# Interface edits in a minibinder against 4-alpha-glucanotransferase

The target is a 4-alpha-glucanotransferase from the PACMAD clade.

Target sequence: MITMKTSMQVMQELGLIGLRIQRMPSEPNLEFGIPSQYSYMTVCAPSCHDCSTLRAWWEEDEGRRSRFYKTVVGSDEEPPSRCTPEVVHFIVQQHFDAPSMWAIFPLQDLLALKDKYTTRPAPEETINDPTNPKHYWRFRVHVTLESLLNDKDIQATIKDLVTSSGRSFPGKKAEGADESGEKLSKVQLNGKA

Starting binder sequence: SAIIVQARRVDEDDSHLDVDVIARQDPDRTTIITMNSDGVPPFSDEEIERARRLAAEIIRNIL

All structures and effects described here are computed predictions, with no experimental confirmation.

## The third strand and its flanks

On the matter of N36D+I62M, predicted binding is about the same, and the starting design stays. Position 36, on the binder's third strand, only grazes the target as either amide or acid. In the binder's helix, methionine keeps the contacts of I62 with target Q155 and I158 but loses K159.

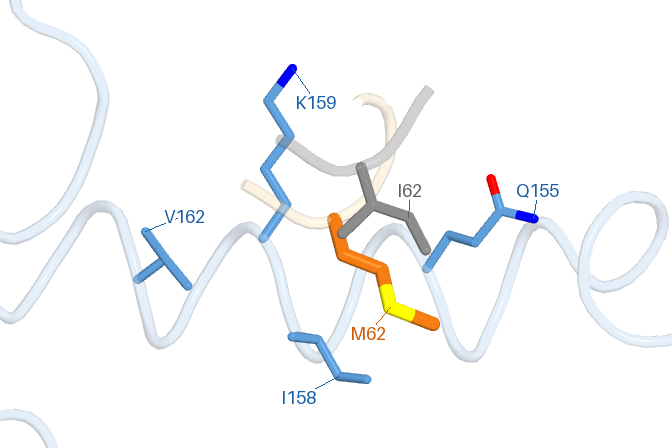
I62M beside target Q155, I158 and K159, with the old side chain gray, the new one orange and target residues blue. Throughout, dashed lines are the polar contacts of just the one model drawn; a bond that most other predictions lack is treated as absent in the text.

Variant R24A+R29L+E57D preserves predicted binding and is not kept. Binder A24 gives up packing on target M4, while D57 still reaches target L149. Binder L29 loses arginine's hydrogen bonds but also removes a positive charge beside target R167, so loss and relief may cancel.

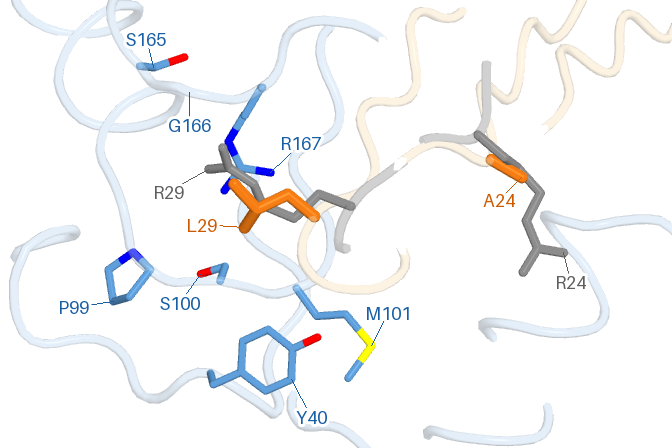
R29L and R24A, with target P99, S100, M101 and R167.

Bearing S1G+T30V+T34E, the binder is predicted to bind more strongly and becomes the best design so far. Binder positions 30 and 34 keep their backbone hydrogen bonds to target M101, A103, F105 and L107, a strand pairing that survives a shift in pose. Binder E34 adds a salt bridge to target K5 and packs against I104. This plausibly explains the gain, although the three edits are not separated.

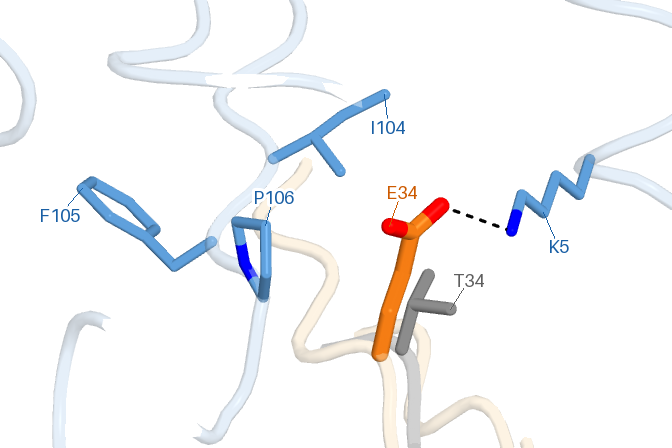
T34E beside target K5, I104 and F105.

With Q25N+D28G+R29Q, modelled binding is essentially unaffected, and the edits are set aside. Binder Q29 removes the like charge near target R167 and hydrogen-bonds to the backbone of P99 and S100, while binder G28 retains a backbone bond to target Y40. However, the shorter binder N25 stops packing on target R167, and binder L63 loses its backbone bond to target F169.

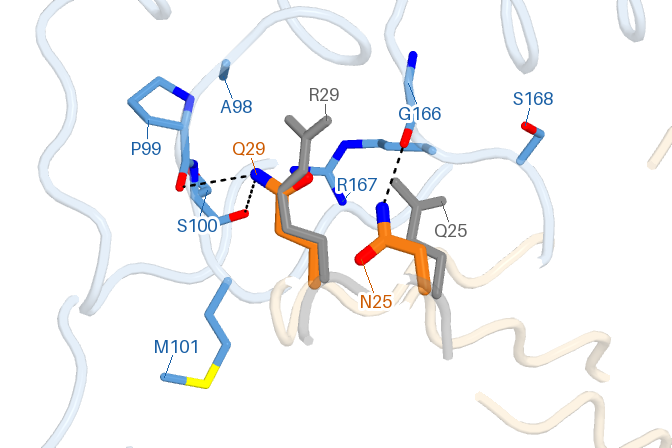
R29Q and Q25N near target P99, S100, G166 and R167.

## The helix, the C-terminus and neighbouring strands

Variant A2E+A56L+R60A leaves predicted binding about level and is not adopted. Binder position 56 makes no lasting target contact as either residue. Binder R60 loses its packing on target E179, which suggests that this contact is dispensable.

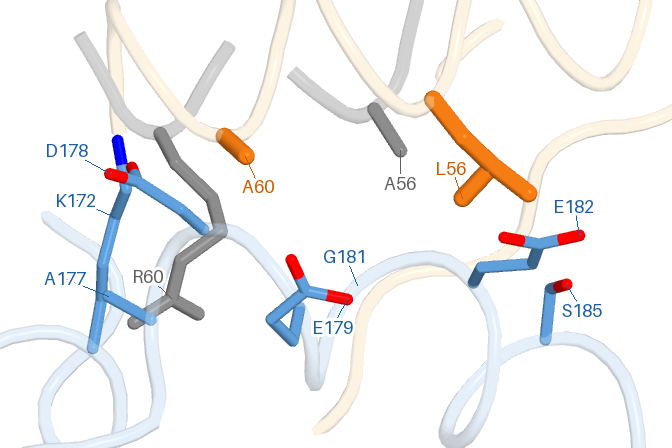
R60A and A56L, with target D178, E179 and E182.

Carrying R29Q+I59A, the binder is expected to bind more strongly, and both edits are kept. Binder Q29 again bonds to the backbone of target P99 and S100 without placing a charge beside R167, while binder position 59 stays out of steady contact. Relief of repulsion is a reasonable inference, but R29Q brings no net gain alongside Q25N+D28G. Either those edits mask its benefit or I59A contributes indirectly.

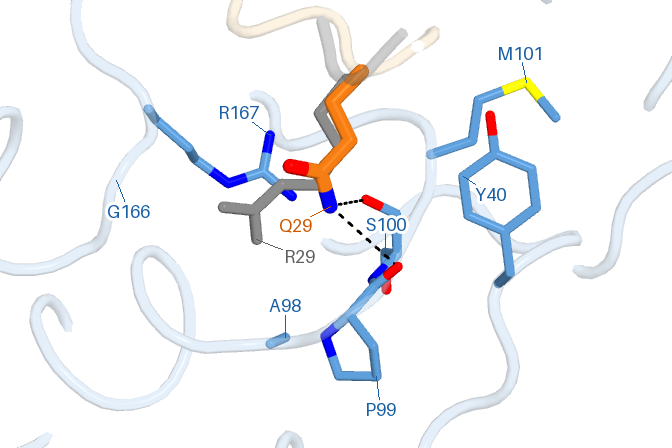
R29Q beside target P99, S100 and R167.

For A2G+L63F, predicted binding improves, giving a new best design so far. Binder position 2 only brushes target F169 before and after. The binder's terminal phenylalanine keeps leucine's contact with target V162 and trades a backbone bond to F169 for packing against it. An aromatic ring probably covers this hydrophobic patch better.

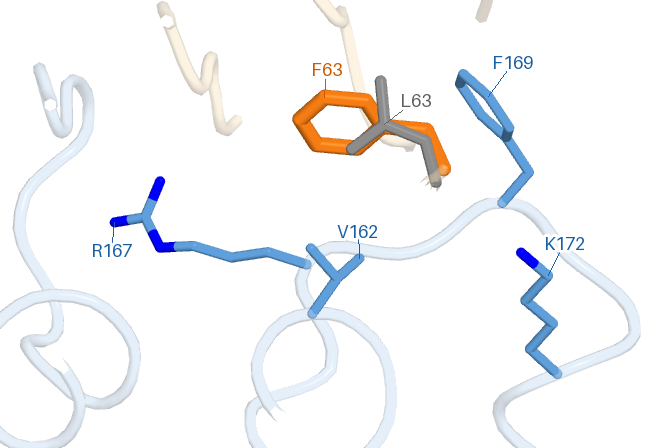
L63F beside target V162 and F169.

Variant D28L+F63Y shows greatly diminished binding in the model and is dropped. The binder sits in a different pose, where Y63 bonds to the backbone of target F169 but leaves V162, and binder L28 loses the backbone bond to target Y40. Either the added hydroxyl or a hydrophobic residue in the loop could be responsible.

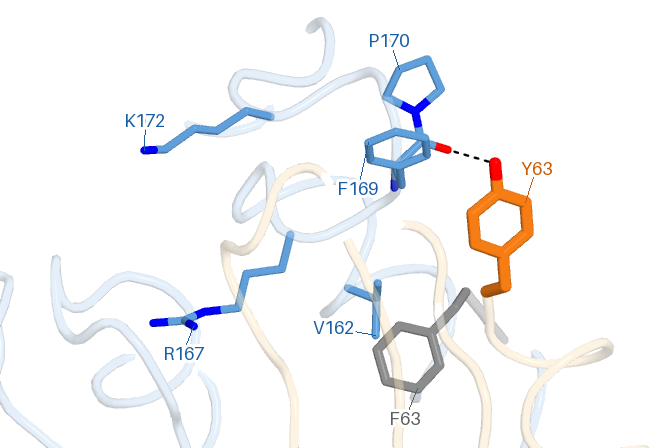
F63Y near target V162, F169 and P170.

## The sheet and helix against the hydrophobic surface

Bearing D18W+T31V+E57L, the binder is predicted to bind far less strongly, and the edits are discarded. Binder W18 gains packing on target H49, and binder L57 still meets target L149. Binder V31 packs more widely, but lacks the hydroxyl with which threonine bonds to target R167. That lost bond may matter, as may the new approach of binder R8 to the like-charged target K5.

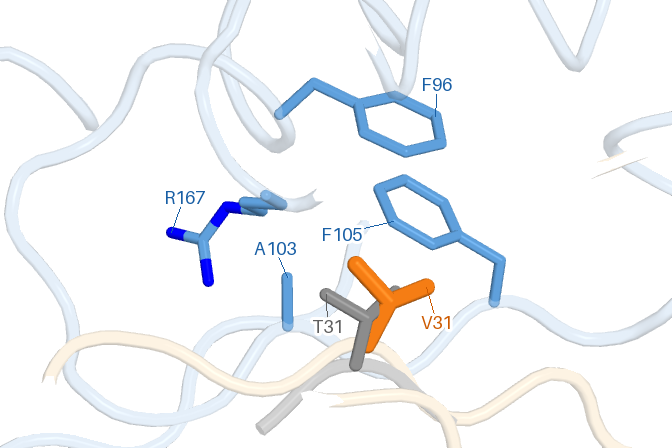
T31V among target F96, F105 and R167.

On the matter of Q25V+A51L, predicted binding suffers severely, and the pair is rejected. No reliable complex emerges, so the new contacts are unknown. Valine cannot reproduce the side-chain hydrogen bonding of binder Q25, which engages the backbone of target R167. Leucine may also crowd the spot where binder A51 just reaches target L145.

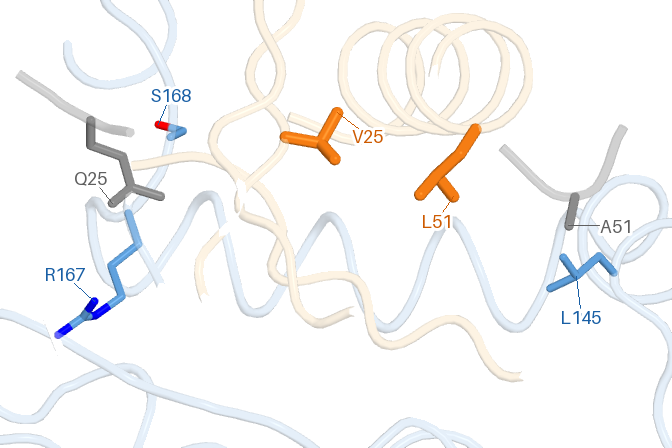
Q25V and A51L laid onto the earlier pose, with target L145, R167 and S168.

Variant V30I+D38S preserves computed binding and is not retained. Binder I30 keeps the strand pairing and the packing on target W102, though not on M4, so either branched side chain appears acceptable. Binder position 38 is marginal to the interface in both designs.

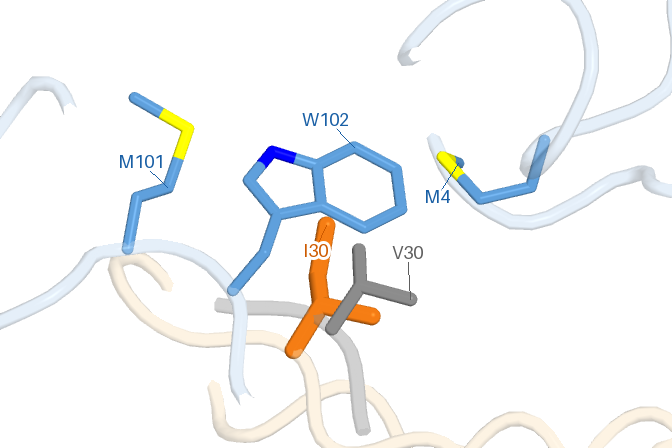
V30I beside target M4, M101 and W102.

With S15A+L54W, the binder is expected to bind much more weakly, and neither edit is kept. In the binder's helix, L54 rests on target L145 and E146. Tryptophan instead contacts target L145 and L148 in a different pose, which also brings binder A15 onto target W137. The bulky ring may not fit the original arrangement.

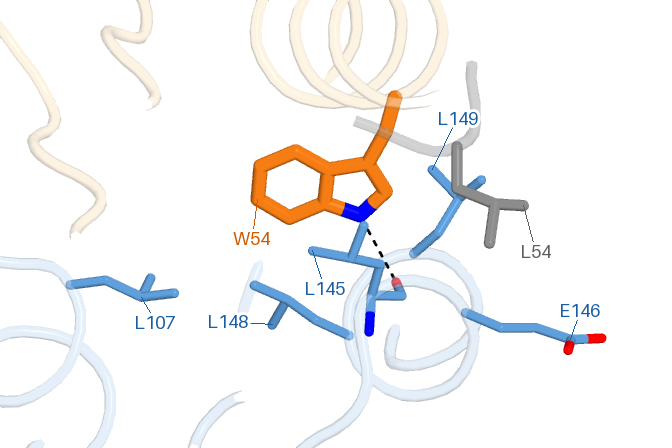
L54W near target L145, E146 and L148.

For Q6M+Q29L+I33F, predicted binding falls sharply, and the variant, which has no trustworthy pose, is discarded. Beforehand, binder Q6 touches target T3, binder Q29 bonds to the target backbone, and binder I33 packs against target L110. Since leucine at 29 is tolerated in an earlier variant, suspicion falls more on Q6M or an oversized ring at 33.

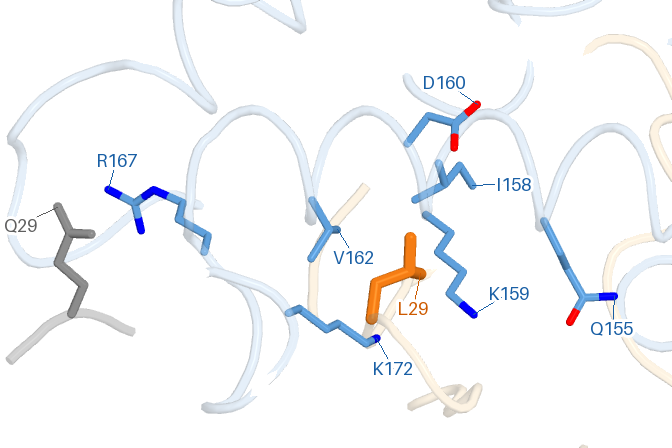
Q29L laid onto the earlier pose, with target I158, V162 and R167.

Variant R24V+R50A maintains predicted binding and is not carried forward. Binder V24 packs on target M4 as arginine does. Binder A50 gives up a salt bridge to target E146, which therefore seems to contribute little.

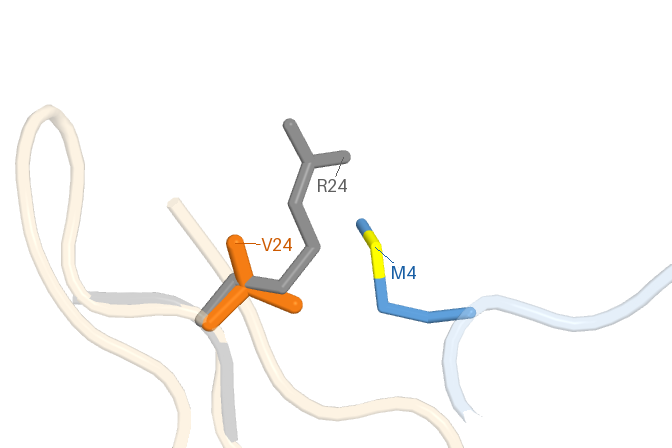
R24V beside target M4.

Bearing R24D+I62Y, the binder is modelled to bind far less strongly, cannot be placed with confidence, and is set aside. Binder position 24 accepts alanine and valine, but a carboxylate may suit target M4 poorly. Likewise, position 62 accepts flexible methionine, whereas tyrosine may be too bulky against target Q155 and I158.

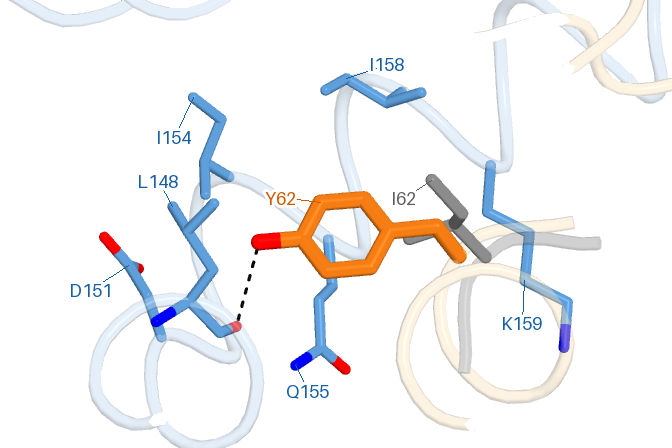
I62Y with target Q155, I158 and K159.

## Along the strands to their ends

With N36E+S37L, predicted binding improves, and this variant becomes the best design so far. Binder N36 only skims the target, whereas the longer glutamate forms a salt bridge with target R138. Binder L37 adds hydrophobic packing on target L145, where serine has no steady contact. Aspartate at 36 makes no such bridge earlier, so reach may matter, but either edit could supply the gain.

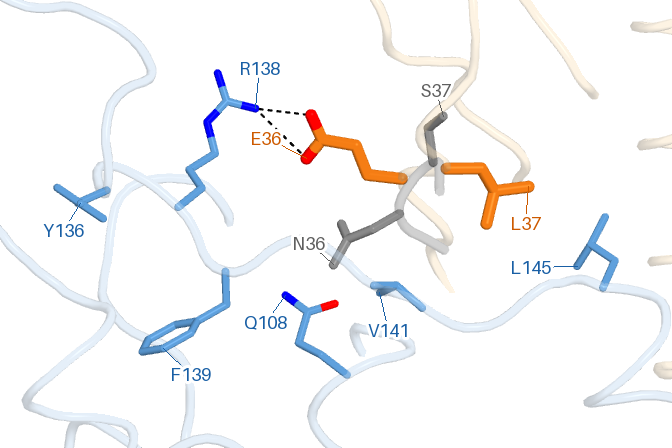
N36E and S37L near target R138, V141 and L145.

Variant Q25N+I32V leaves expected binding about unchanged and is not adopted. Binder V32 loses contact with target K5 but retains the strand pairing and packing on W102 and I104. Binder N25 moves its hydrogen bond from the backbone of target R167 to that of G166, apparently an adequate substitute.

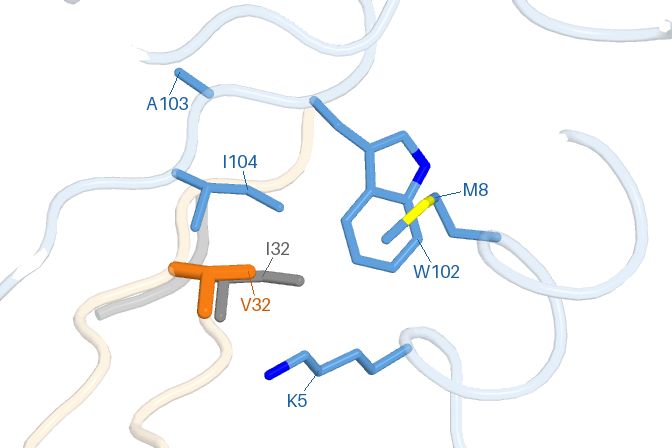
I32V among target K5, W102 and I104.

Carrying I3L+A23G+E57D, the binder is predicted to bind less strongly, and the edits are dropped. Binder L3 and D57 keep their respective partners, target F169 and L149, so these contacts do not explain the decline. Glycine may loosen the binder's second strand, consistent with nearby Q25 losing its packing on target S168. Binder R50 also stops packing on target E146.

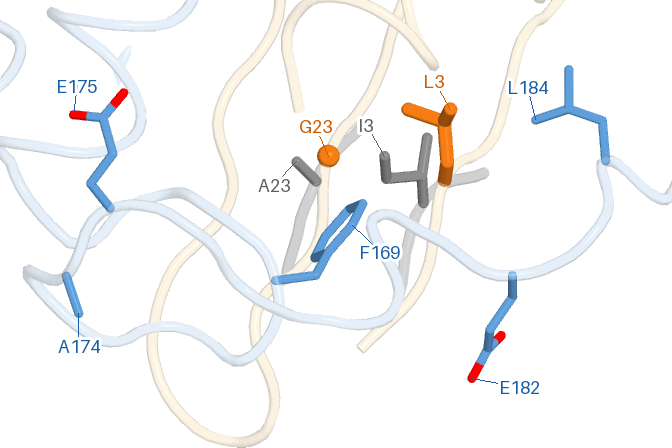
I3L and A23G, with target F169, A174 and E175.

## The assembled interface

The best design overall carries S1G+A2G+R29Q+T30V+T34E+N36E+S37L+I59A+L63F. Its predicted binding is far better than that of the start, and its interface is modelled with confidence.

Final binder sequence: GGIIVQARRVDEDDSHLDVDVIARQDPDQVTIIEMELDGVPPFSDEEIERARRLAAEIARNIF

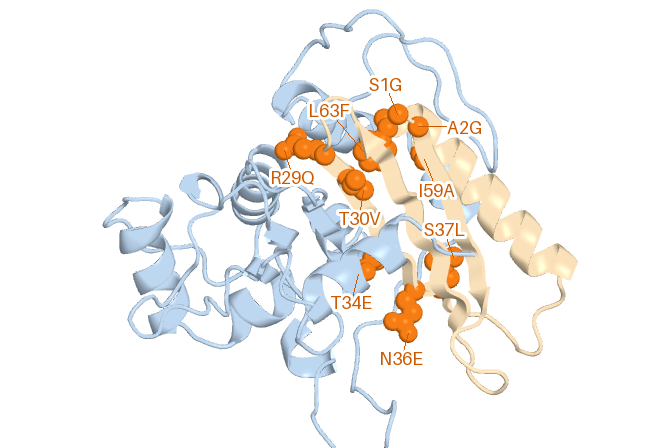
The final complex, with the target pale blue, the binder pale orange and side chains that differ from the start as orange spheres.

The predictions favor a binder whose residues 30 to 34 pair with the target backbone from M101 to L107. Branched aliphatic side chains suit binder positions 30, 32 and 33, with threonine at 31. Glutamates at binder 34 and 36 meet target K5 and R138, while neutral amides at 25 and 29 bond to the backbone around target R167 and P99. Hydrophobic cover comes from binder L37, L54 and I58 around target L145, binder I62 on target I158, and binder F63 on target V162 and F169.

The predictions argue against larger aromatic residues at binder 33, 54 and 62, tyrosine at 63, valine in place of the polar groups at 25 and 31, aspartate at 24, and glycine within the second strand. Each of these cautions is provisional, because it rests on a variant with several edits.